Interviewer: The target is a DUF4176 domain-containing protein from Pasteurellaceae: MNNQLSFANRLLPIGSVIRLTGSLPEQKVLIINRVVAGKWKGENGYFEYAGCKHVVGAIENDYFYFNSENIEEVLFAGYVDDSEIELQKDYKNFLEETKLKKLNIV

The starting binder is a nanobody: QVQLQESGGGLVQSGGSLRLSCAASRNSFLPLAMGWYRQAPGNQRELVASITNGGSTNYVDSVKGRFTISRDIAENTVYLQMNSLNPEDTAVYYCKGEYQRGMEAVPYWGKGTQVTVSS

Computed backbone of the complex, before any changes:
Amino acid sequence: MNNQLSFANRLLPIGSVIRLTGSLPEQKVLIINRVVAGKWKGENGYFEYAGCKHVVGAIENDYFYFNSENIEEVLFAGYVDDSEIELQKDYKNFLEETKLKKLNIV
Amino acid sequence: QVQLQESGGGLVQSGGSLRLSCAASRNSFLPLAMGWYRQAPGNQRELVASITNGGSTNYVDSVKGRFTISRDIAENTVYLQMNSLNPEDTAVYYCKGEYQRGMEAVPYWGKGTQVTVSS
């Protein structure tokens, strides 16, 4: 396995297309944002991902926040270049330094 | 908007069984959780059973071992199998769907279906 893509503390690239657990086959989500801070059910924290409906894209408040454990299937992995690799390093630093809790959608 | 339609209620004798169905409209997208609540006359609406997108279930103690919640993803439908019914289970049963709208969980409710258990 590539050491740059360790299983721990990795993010899918923006532009990845996934299915969430419990979704219909046609309900695909496009990942458009990562490490999103917010308040969920009264708790401050972060989600690993935000996505939108794959076919129509991001419109108004039609976003879905979730984490890797909520992903049933990865249909397409987004574009990876040197800037994405650098972001993965930044994410590892964020995880070590953050005071924010990882939120759980359920 | 999300529309939830319950069916399968009715009159049944004590010890009998019923299966409730809750069909969600096809335009409903990615519920966080689905569940069943019930309300008897003079009582508050109470949780009966819930199921998350991941399949985790939760039941109120009084129905454990007798009721089973399940999902048919392809039919966009949630079921409540109710066995060993007794008169205390008599109530209007409501389907609830919890949906994500931005950073908020928004509940939607069905109109309810009557279950009556005679002694």

Designer: Every structure and binding effect here is predicted, not measured.

Interviewer: Numbering each chain sequentially, binder L32 in CDR1 rests against target W40 and I105. Does the L32->I mutant retain less affinity than the starting design?

Designer: No, it is predicted to hold more, and becomes the incumbent, the design to build on. Isoleucine keeps both contacts and adds target V106, while binder M103 reaches target K39. Branching nearer the backbone probably fits this hydrophobic patch better.

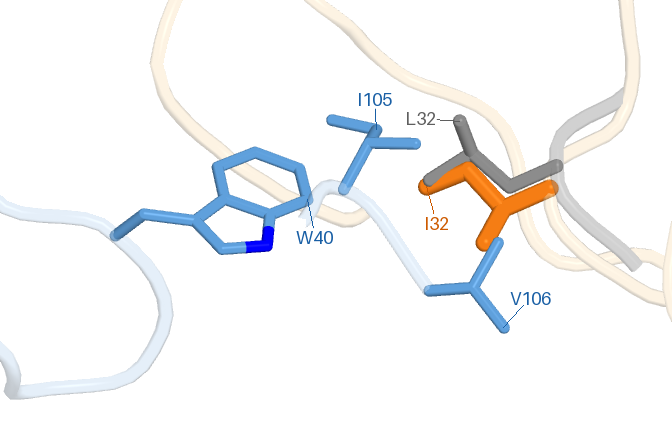
L32->I beside target W40, I105 and V106, with the old side chain gray, the new one orange and target residues blue. Dashes in these pictures mark polar contacts in a single prediction; the discussion ignores those that don't recur across predictions.

Interviewer: Binder R26 in CDR1 forms a salt bridge with target E26. Is R26->Q likely to gain or lose affinity?

Designer: Likely neither, so the incumbent stays. The bridge disappears, as does binder S28's backbone hydrogen bond to target Q27, suggesting both are dispensable in this design.

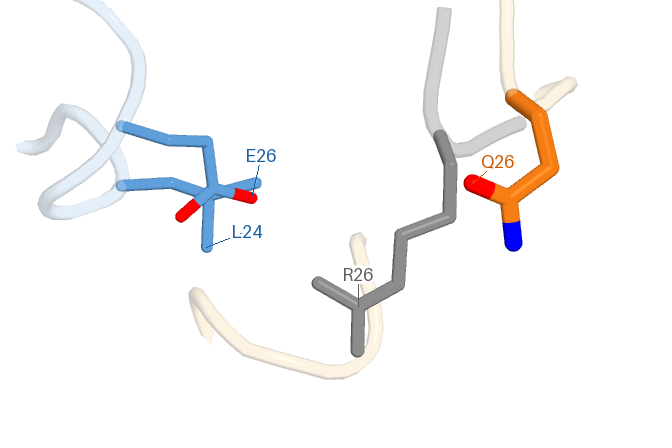
R26->Q near target L24 and E26.

Interviewer: Does S28->K, at the CDR1 serine making that bond, render the binder less effective?

Designer: No, it is predicted to be equally effective, and serine stays. Lysine keeps the bond to target Q27, presumably because a backbone interaction needs no particular side chain.

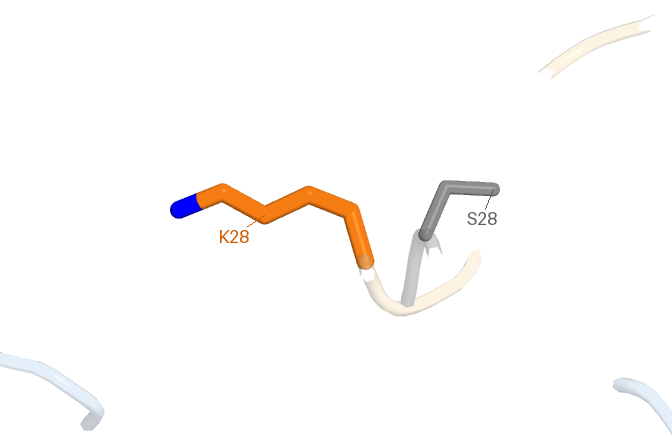
S28->K, with no target residue close enough to draw.

Interviewer: Binder E98 in CDR3 forms a salt bridge with target K41. Is binding gained or reduced with E98->L?

Designer: Reduced, in the prediction. Leucine finds no steady partner, although binder L30 picks up target G22. Losing the charge pair is the likely cost.

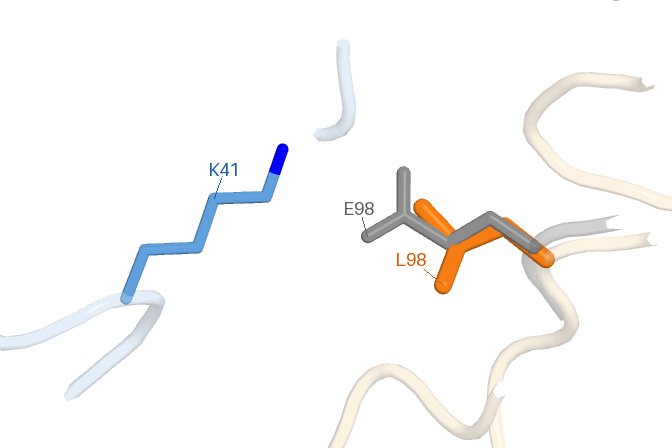
E98->L beside target K41.

Interviewer: Binder G102 in CDR3 hydrogen-bonds to target N61, backbone to backbone. Is G102->F predicted to be the better binder?

Designer: No, predicted far worse, with no reliable placement on the target. The loop may need glycine's small size or unusual backbone freedom.

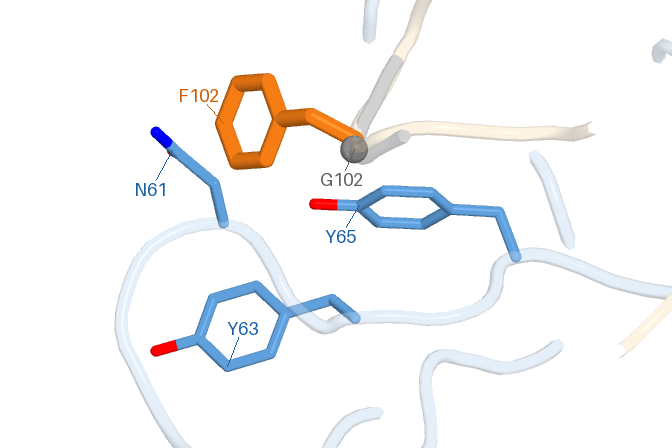
G102->F near target N61, Y63 and Y65.

Interviewer: Binder N53 in CDR2 grazes target T21, G22 and V106, while M103 in CDR3 lies against target K39, W40, F47 and Y65. Does N53->K + M103->F retain less affinity?

Designer: Yes, far less is predicted, and the binding mode becomes uncertain. A rigid ring may not fit where flexible methionine does, but the new lysine could also be responsible.

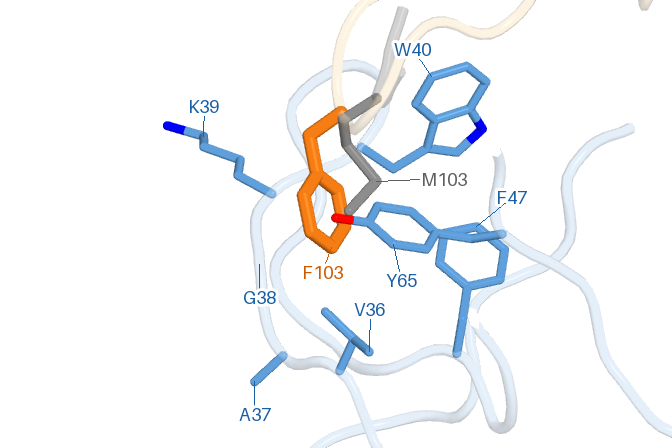
M103->F among target K39, W40, F47 and Y65.

Interviewer: Back at binder E98, the partner of target K41, is E98->P likely to gain or lose affinity?

Designer: Likely to lose a great deal, and no dependable complex emerges. Proline removes the charge, as leucine does, and may also distort the base of CDR3.

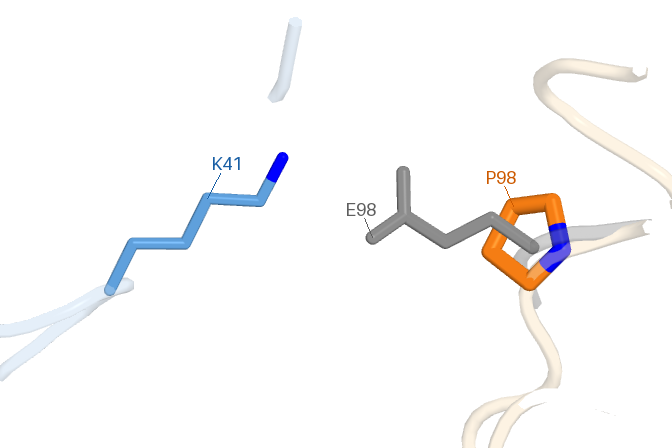
E98->P laid onto the earlier design's pose, beside target K41.

Interviewer: In CDR1, binder F29 contacts target Q27, V29, K53 and F64, while binder A33 has no steady partner. Does F29->Y + A33->R make binding less effective?

Designer: No, more effective by prediction, and this becomes the incumbent. The contacts hardly explain it: tyrosine only brushes target Q27, D62 and F64, arginine sits near the like charge of target K41, and binder Q100 loses target F64. Binder N27 does gain a backbone hydrogen bond to target Q27, but neither substitution can take sole credit.

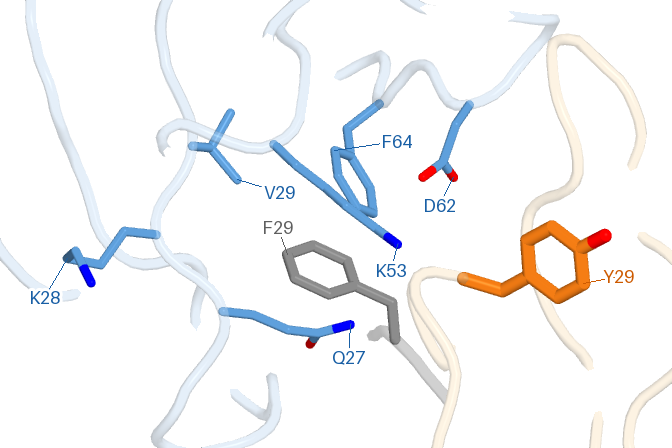
F29->Y near target Q27, V29, K53, D62 and F64.

Interviewer: Binder L30 in CDR1 touches target L20 and F64. Is binding gained or reduced with L30->Y?

Designer: A gain is predicted, so tyrosine is carried forward. It keeps both contacts, adds target T21, S23 and I105, and hydrogen-bonds to the T21 backbone. Binder I32 and Q100 also gain contact with target I105. The ring probably fills the site better while its hydroxyl anchors it.

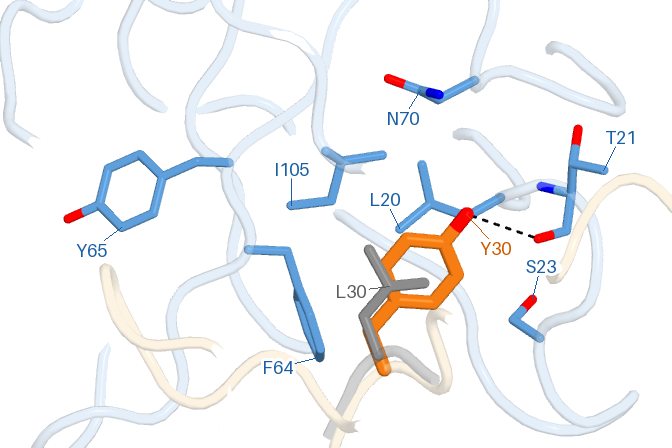
L30->Y among target L20, T21, S23, F64 and I105.

Interviewer: Binder Y30 holds that site, and Y29 has a backbone hydrogen bond to target Q27. Is the reversion Y29->F + Y30->L predicted to bind better?

Designer: No, predicted far worse. Phenylalanine regains its old contacts, but leucine reaches only target L20 and F64. Binder N27 loses its hydrogen bond, and binder I32 and Q100 lose target I105. Restored packing at position 29 apparently cannot offset these losses.

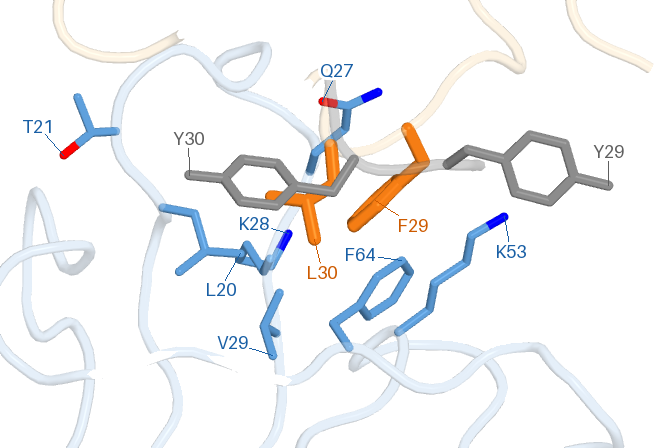
Y29->F + Y30->L near target L20, T21, Q27, K53 and F64.

Interviewer: In CDR1, binder N27 bonds to target Q27, and binder Y30 to target T21. Does N27->K + Y30->R retain less affinity than the incumbent?

Designer: Yes, far less is expected, and its placement is unclear. Arginine may suit tyrosine's largely hydrophobic site poorly, though the two substitutions cannot be separated.

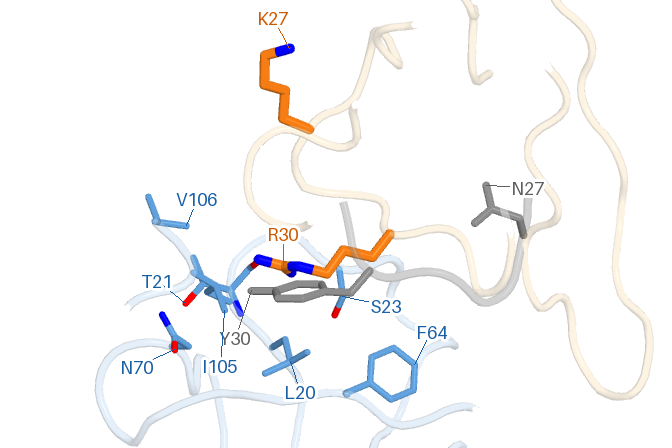
N27->K + Y30->R with target L20, T21, F64 and I105.

Interviewer: Binder S28 now sits against target K53. Is S28->H likely to gain or lose affinity?

Designer: Likely to lose heavily, with no convincing bound arrangement. Size alone seems an insufficient reason, given lysine's earlier tolerance; a rigid ring near the backbone may be the trouble.

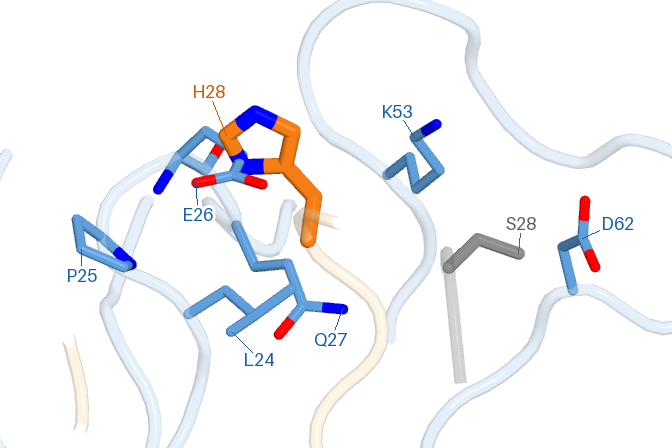
S28->H laid onto the earlier design's pose, near target Q27, K53 and D62.

Interviewer: Binder G102 now skims target W40, N61, Y63 and Y65. Does G102->I render the binder less effective?

Designer: Yes, much less in the prediction, which cannot place it reliably. As with phenylalanine, a bulky side chain probably crowds or strains the loop.

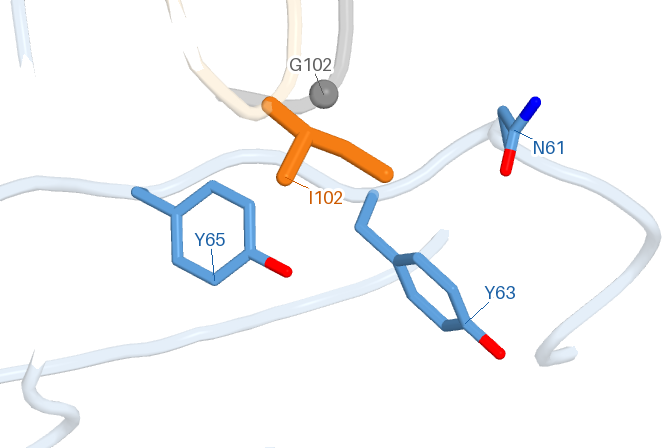
G102->I laid onto the earlier design's pose, near target N61, Y63 and Y65.

Interviewer: Binder R26 now leans on target L24 as well as pairing with target E26. Is binding gained or reduced with R26->S?

Designer: Predicted binding is sharply reduced, with no trustworthy pose. Since glutamine is tolerated in an earlier design, charge alone may not explain it. Serine could be too short, or this incumbent could depend more on arginine.

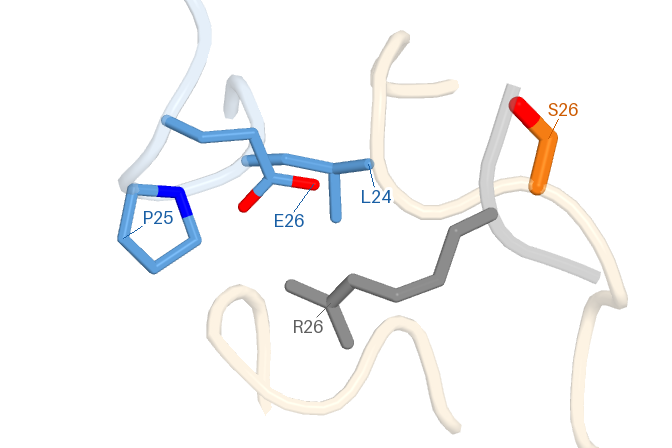
R26->S laid onto the earlier design's pose, near target L24, P25 and E26.

Interviewer: Binder P107 in CDR3 makes no lasting target contact. Is P107->D predicted to be the better binder?

Designer: Yes, predicted better, and it becomes the incumbent. Aspartate has no steady partner either, so contacts don't explain the gain. An effect on loop shape or overall charge is possible.

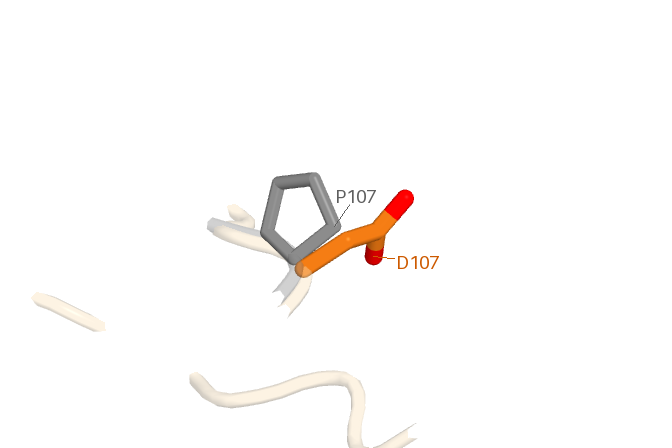
P107->D, with no target residue near enough to show.

Interviewer: Binder S28 still rests on target K53. Does S28->R retain less affinity?

Designer: No, it is expected to retain about the same, so serine stays. Arginine meets target D62 in a salt bridge, whose benefit may be offset by shedding water and immobilizing a long side chain.

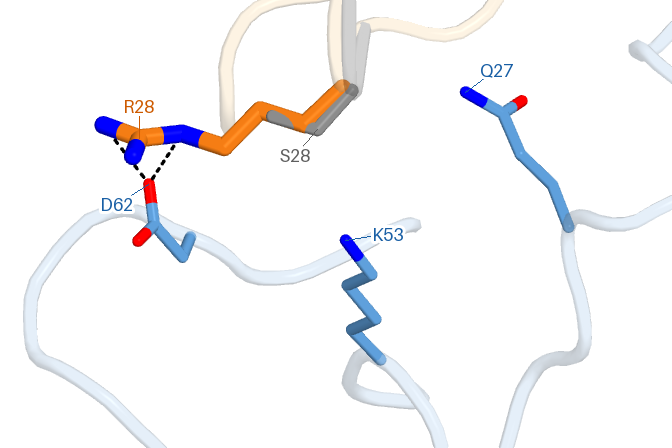
S28->R near target Q27, K53 and D62.

Interviewer: Binder Y29 lightly touches target Q27 and F64, while binder Y30 nestles among target L20, T21, S23, F64 and I105. Is Y29->E + Y30->K likely to gain or lose affinity?

Designer: Likely to lose a lot. Glutamate makes no steady contact, and lysine keeps only target L20 and F64. Binder N27 loses its hydrogen bond, and target L24 trades binder R26 and N76 for I73. Losing Y30's ring and hydroxyl plausibly matters, but either substitution could contribute.

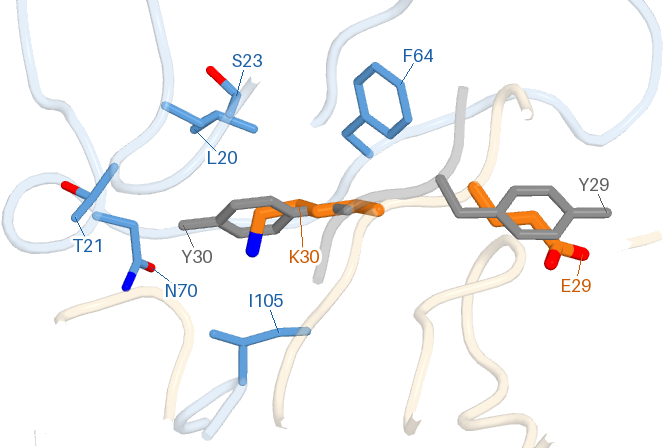
Y29->E + Y30->K near target L20, T21, S23, F64 and I105.

Interviewer: Which design is best overall?

Designer: The one carrying F29->Y + L30->Y + L32->I + A33->R + P107->D, predicted to bind far better than the start, with a confidently modelled interface: QVQLQESGGGLVQSGGSLRLSCAASRNSYYPIRMGWYRQAPGNQRELVASITNGGSTNYVDSVKGRFTISRDIAENTVYLQMNSLNPEDTAVYYCKGEYQRGMEAVDYWGKGTQVTVSS

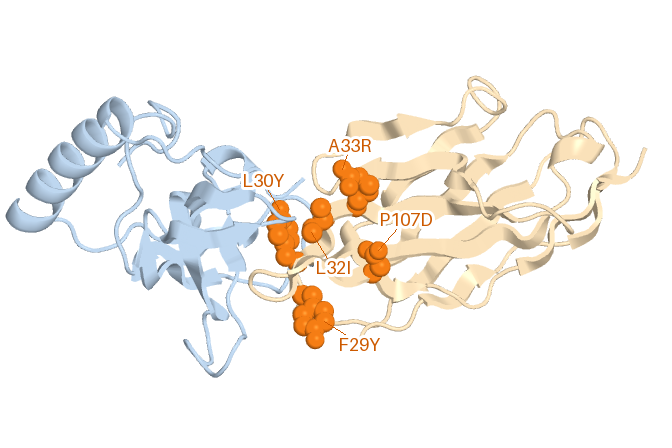
The final complex, with the target pale blue, the binder pale orange and side chains that differ from the start as orange spheres.

Interviewer: What does this target want from a binder?

Designer: The predictions favor hydrophobic packing secured by polar anchors. In CDR1, that means tyrosine at 30, spanning target L20, F64 and I105 and bonding to the T21 backbone, and isoleucine at 32 against target W40, I105 and V106. In CDR3, they favor glutamate at 98 facing target K41 and glycine at 102, with binder Q100 and M103 covering target W40 and Y65. Binder D107 and the Y29 and R33 pair help for unclear reasons.

They argue against bulk at binder position 102, leucine or proline at 98, histidine at 28 and serine at 26. Positive charge at 30 also looks unfavorable, though it appears only alongside other substitutions.